# Side-chain swaps in a minibinder against a DUF6917 protein

Target, a DUF6917 domain-containing protein from the Terrabacteria group: MIEDGDKRAVAGVLVKVLVHSRDDRGMRLEEFASRCVRQGEVHELVTTDHGVDDPRIDRVGFLGFTEISHGGVIDRGDEVHIGGEYVGKVLGFDACHFPNHYNILIHRDAPVTGEQIALTPESPVRFGVRG

Starting binder, 94 residues: SRLRRFLRHLFFKPIIDMLFELVKENPGLSFEEQSREALRLAKEYERKVRRAAPRREREFFLINREDEQFLIEVVRHMRRHGKKPPYGPFSDDN

Predicted starting complex, target first:
């Protein structure tokens, strides 16, 4: 039975590109592997080479901020595509800037910044299956 | 603004709580049936909150078509995982 169907992708639009990286950031993953996001929310996108078992997330590259255009639930393991290009997979969430926004952590073999991968404002952002 | 974001979270958190109870208490309903009931409950709640809200705040207490899709995805998640997906700055943890 296929009553439930596949999860719909969460979509956003990049509203700001970031250029910094840190190797001592000190983020901690929230224990939950998923979070609801709604249209109009703005969240920060952060890459890291840390994994789910790391107690601290120190090495990070900042990609930018996305405004959500199509809401839903973002899950650990969701693929992230920006401007049609694969960036990495959702690792989890860090709430250090709450209630303003979450850091959405994206796993890659190496952290990168938005500038380093030539992101531009207005680039489409997608989480999960392609839409 | 920070106030706008806070009010929008405040509005949807109780809706998500109601949806979790709906899914938990009605395991025999199909996804389509639960989704339909979820939207009905959410719209009923929207009407109640808007009637009680000061006029200047009512714009924050709307469920638009995109919000309906969001709620359907929340129902899907709850069915798949048996857990309520975290949302907003509410009392669970700060």

The site comprised target strands around C36 and V73, the neighboring R38 and Q39, a charged N-terminal segment from E3 to R8, and a loop carrying F98 and Y102. The binder faced it mainly with helix 4 and its C-terminal loop. All structures and outcomes here were computed, not measured. Each candidate carried swaps in the binder and was compared with its parent, the best design at that point.

## Helix 4 and its flanks

The first candidate was E66D+R79K. E66 lay against target Q39 and H70 and hydrogen-bonded to the target G71 backbone, while R79 formed a salt bridge with target D4. The pair ranked better and became the parent. D66 kept the glutamate's contacts and added a salt bridge to target R8, whereas K79 had no lasting partner. Binder R80 now paired with target D4, and binder D67 lost its bridge to target R38. The shorter acid may have placed its charge better, though neither swap was tested alone.

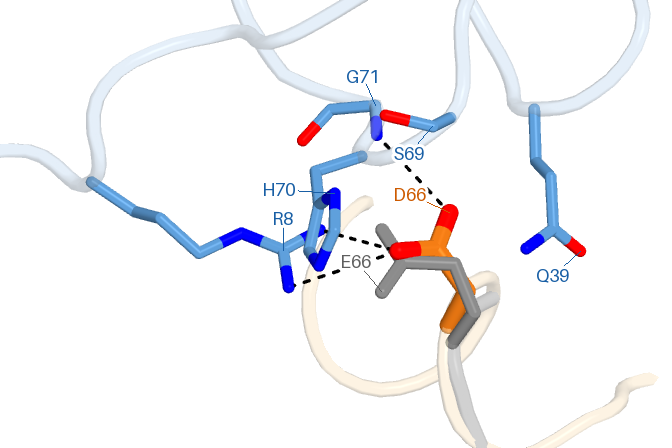
E66D beside target R8, Q39, H70 and G71, with the old side chain gray, the new one orange and target residues blue. Dashes in these pictures mark polar contacts in a single prediction; the text counts only contacts that most of the models share.

F70Y+E73D changed the middle of the helix. F70 sat against target C36, V37, R38, G71 and G72; E73 touched target K7, R8 and G72 and hydrogen-bonded to that arginine's backbone. This candidate was predicted to bind far worse. It had no reliable placement, so an unwelcome hydroxyl and a shortened reach were both only possible explanations.

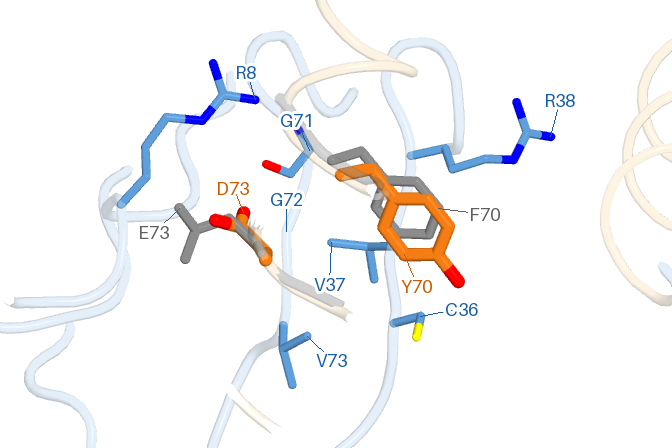
F70Y+E73D laid onto the parent's pose, near target R8, C36, R38 and G72.

In R80L+F90L, the outgoing arginine held target D4 and the backbone of target G5, and the phenylalanine rested on target F98. Together the swaps were predicted to be harmless, without a gain, and were not kept. Neither leucine made steady contact, and binder R76 loosened its hold. New packing between binder F31 and target I2 may have compensated.

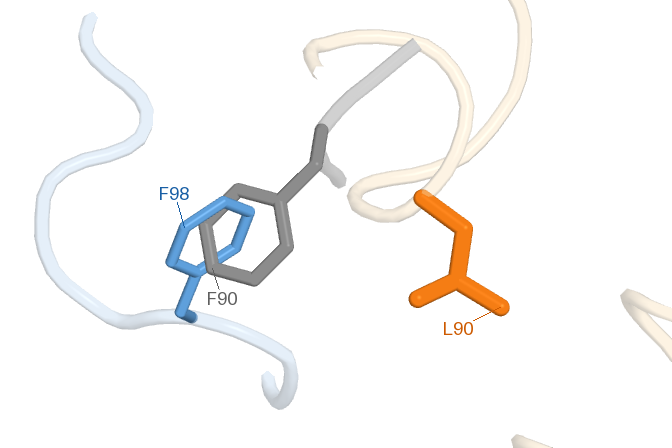
F90L next to target F98.

E73Q removed the charge from the side chain lying along target K7, R8 and G72. The ranking hardly moved, and the parent stayed. Q73 kept the hydrogen bond to the target R8 backbone and added one to that of target D6, suggesting that reach and hydrogen bonding mattered more than charge.

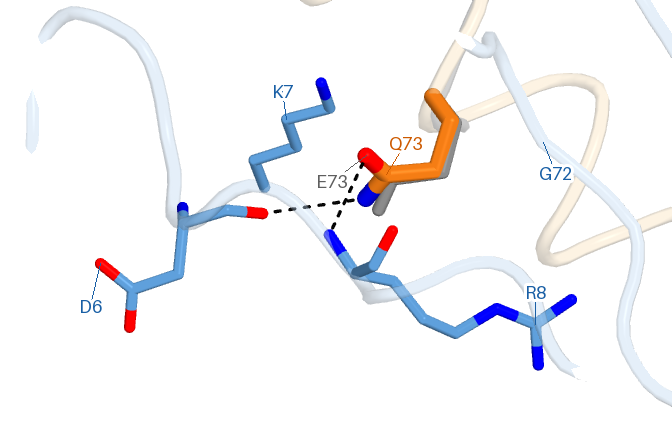
E73Q among target D6, K7, R8 and G72.

D66Y+V74N replaced the acid paired with target R8 and a valine that only grazed target C36. It was computed to be strongly unfavorable, with no dependable binding geometry. Tyrosine could not supply the salt bridge, and asparagine might have weakened the helix, but their effects were not separated.

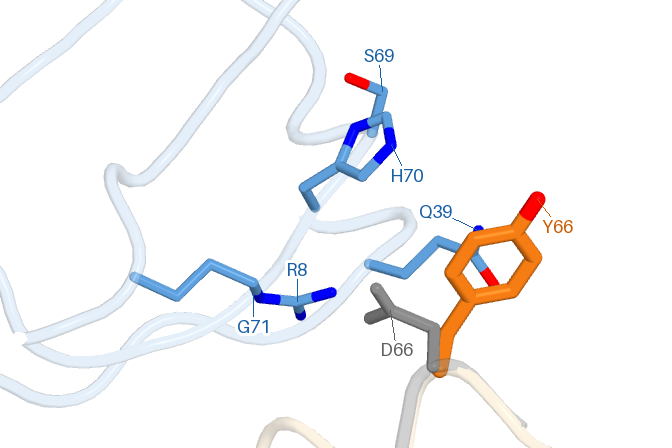
D66Y superimposed on the parent's pose, with target R8, Q39, H70 and G71.

R80A trimmed the arginine that reached target D4 and G5. This swap was expected to hurt. A80 made no stable contact, and binder R76 lost contacts with target D4 and D6. Similar losses had been tolerated in R80L+F90L, so the missing salt bridge was not a full explanation; side-chain bulk may have counted too.

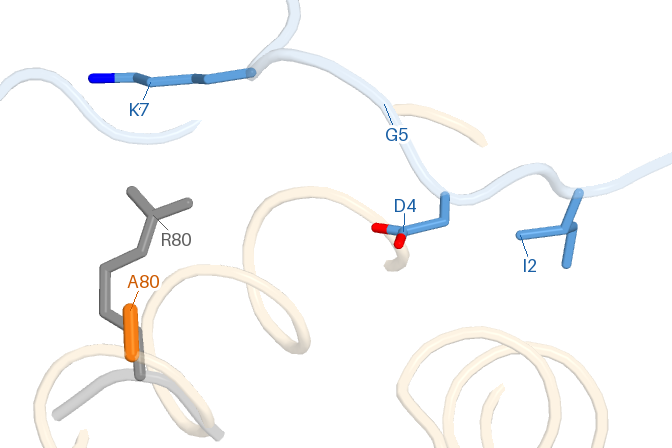
R80A near target I2, D4, G5 and K7.

## The binder's tail and the target's loops

E73Y+P86L altered both the glutamate beside target R8 and a proline that touched target F32 and R35 and shared a backbone hydrogen bond with target C36. It ranked far worse, and no trustworthy complex emerged. A bulky ring at binder position 73 may have crowded the target's N-terminal segment, although the leucine could also have contributed.

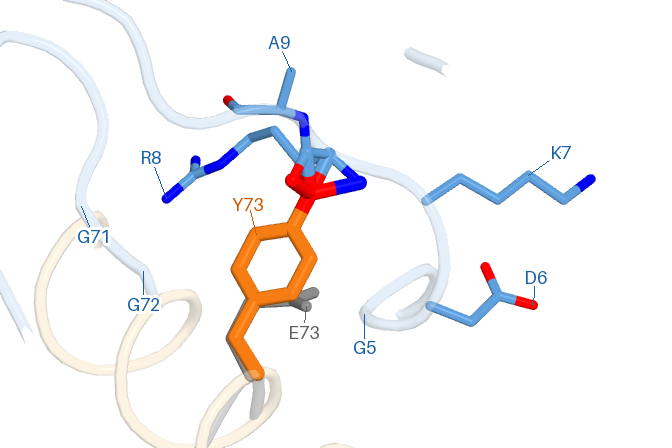
E73Y with target G5 through A9, G71 and G72.

G88I put a side chain on a glycine whose backbone hydrogen-bonded to target R35 and Y102. Predicted binding was about the same, and the swap was left behind. I88 packed against target F98 and Y102, but the hydrogen bonds disappeared and binder P89 left target F98. It looked like an even trade.

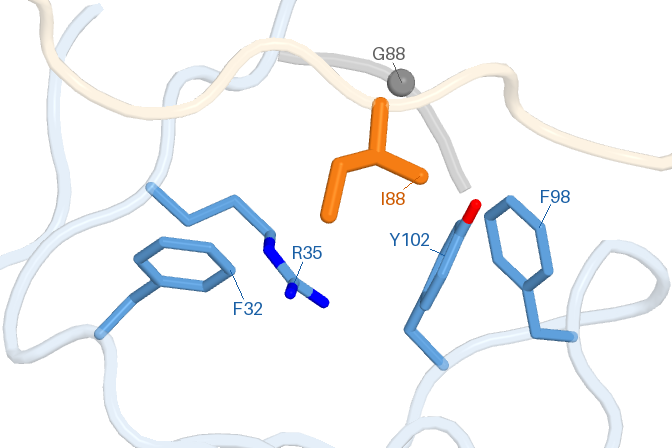
G88I among target F32, R35, F98 and Y102.

Next came R2Q+R76N. R2 touched target P99, while R76 lay along target D4, D6 and K7 and hydrogen-bonded to the target backbone at D4 and G5. The combination was predicted to be harmful. Q2 only brushed target N100, and N76 merely bonded to the target D6 backbone. Asparagine was perhaps too short to span this acidic segment, but its share of the loss was uncertain.

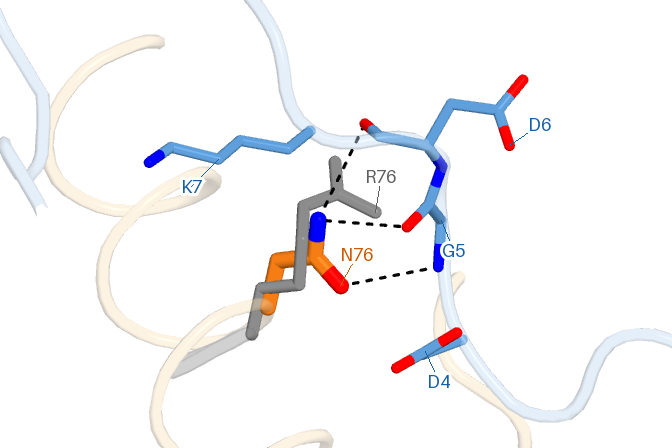
R76N alongside target D4, G5, D6 and K7.

Q69E placed an acid where glutamine leaned on target R8. It was computed to be neutral and was not adopted. E69 did form a salt bridge with that arginine, which possibly added little because binder D66 already supplied a countercharge.

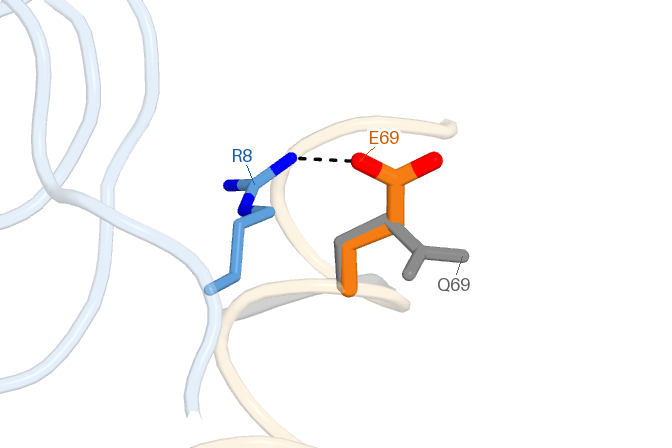
Q69E facing target R8.

E73N+Y87I shortened the residue bonded to the target R8 backbone and replaced a tyrosine that lay on target C36 and R38, hydrogen-bonding to the latter. These swaps were expected to hurt badly. The binder could not be placed with confidence; lost reach, lost aromatic packing or both may have been responsible.

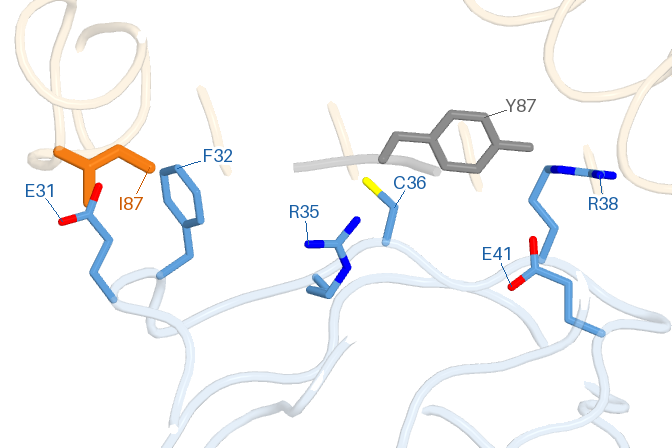
Y87I laid onto the parent's pose, near target R35, C36, R38 and E41.

D66Q+F90W neutralized the aspartate paired with target R8 and enlarged the ring on target F98. The candidate ranked far worse. Q66 still touched target Q39 and H70, hydrogen-bonding to the histidine, but lacked the salt bridge and the bond to target G71. W90 scarcely reached target F98. Losing the aspartate's interactions was a plausible cause, confounded by the tryptophan.

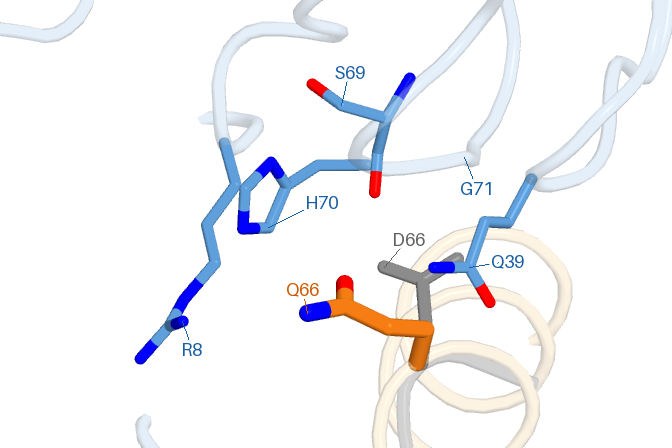
D66Q with target R8, Q39, H70 and G71.

F31N, in helix 2, exchanged a ring resting on target D4 for a small amide. It was predicted to bind worse. N31 hydrogen-bonded to target D4 and the target E3 backbone, while binder E73 and R76 lost contacts. The new bonds may have drawn the target's loop into a less useful position.

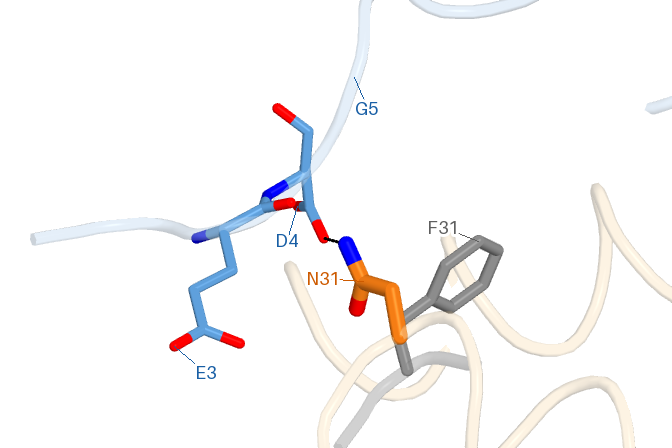
F31N beside target E3, D4 and G5.

## Around the target's C36 strand

F70A+Y87R replaced two rings that both contacted target C36 and R38. The result was computed to be highly unfavorable, and it yielded no credible docked arrangement. Alanine probably left a gap, and the new arginine may have repelled target R38.

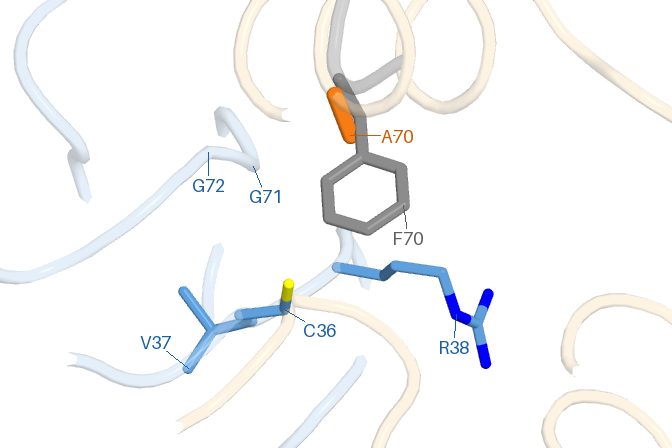
F70A superimposed on the parent's pose, with target C36, V37, R38, G71 and G72.

Y87F+D92N took the hydroxyl off the tyrosine bonded to target R38 and changed an aspartate with no regular target partner. It was predicted to be harmless, and the parent was retained. F87 still covered target C36 and R38 without the hydrogen bond, and N92 stayed unengaged. The ring therefore seemed more useful than its hydroxyl.

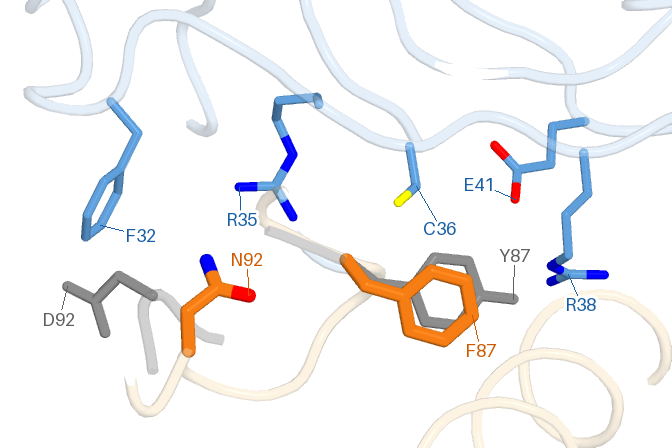
Y87F+D92N with target F32, R35, C36, R38 and E41.

F70Y alone added a hydroxyl to the ring nestled between target C36 to R38 and target G71 and G72. It was predicted to bind far worse, with no reliable pose. This swap was thus sufficient for a loss like that of F70Y+E73D. The snug site probably offered the hydroxyl neither room nor a suitable partner.

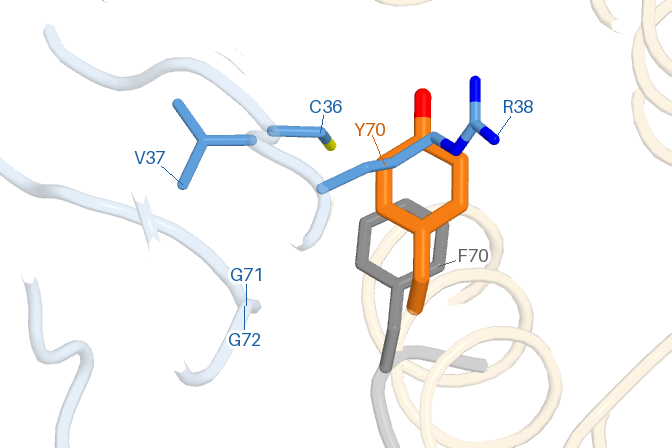
F70Y laid onto the parent's pose, amid target C36, V37, R38, G71 and G72.

P86H replaced the proline that rested on target F32 and R35 and paired with the target C36 backbone. It ranked better and was carried forward. H86 preserved those contacts and added a backbone hydrogen bond with target S34 and a hydrogen bond to target Y102, although binder E73 and R76 stopped touching target K7. Unlike proline, histidine has a backbone NH and a polar ring, which likely allowed longer strand pairing and the extra bond.

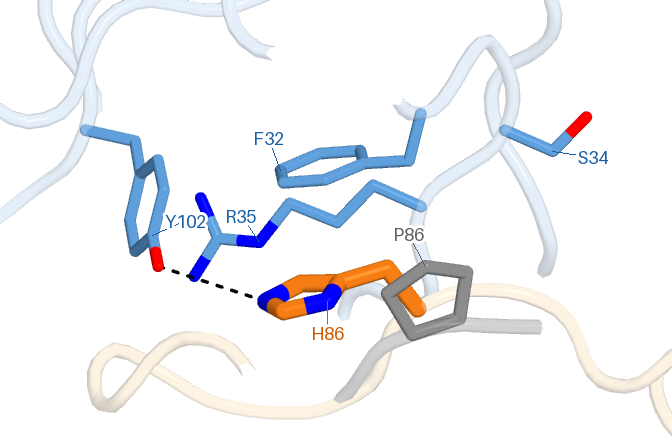
P86H with target F32, S34, R35 and Y102.

## The interface as a whole

The best design was E66D+R79K+P86H. It ranked far better than the start, and its interface was predicted with confidence.

Final sequence: SRLRRFLRHLFFKPIIDMLFELVKENPGLSFEEQSREALRLAKEYERKVRRAAPRREREFFLINRDDEQFLIEVVRHMKRHGKKPHYGPFSDDN

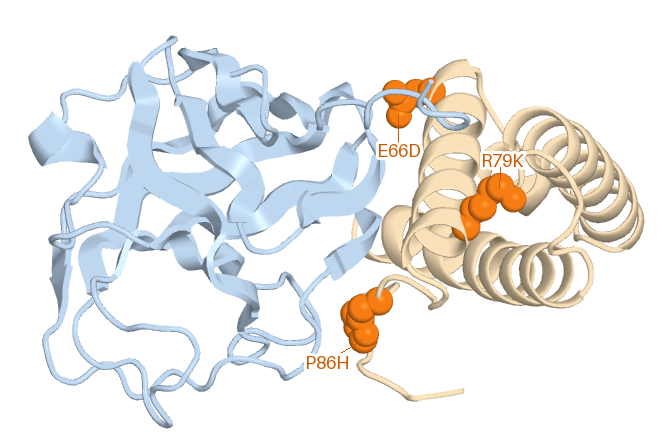
The final complex, with the target pale blue, the binder pale orange and the side chains from E66D+R79K+P86H as orange spheres.

The predictions favored a core with phenylalanine at binder position 70, against target C36 to R38, G71 and G72, and an aromatic ring at binder position 87, with or without a hydroxyl. Beside it, they favored binder H86 pairing with the target strand, and were consistent with a short acid at binder position 66 facing target R8. Along the target's N-terminal segment, the better-ranked binders had glutamate or glutamine at 73, phenylalanine at 31, arginine at 76 and something larger than alanine at 80.

The clearest swaps to avoid were F70Y and, less severely, F31N and R80A. Removing the acid at binder position 66, shortening 73 or 76, putting a ring at 73 or losing the ring at 87 also looked risky, though only in paired swaps. Extra contacts at binder positions 69 and 88 brought no predicted gain.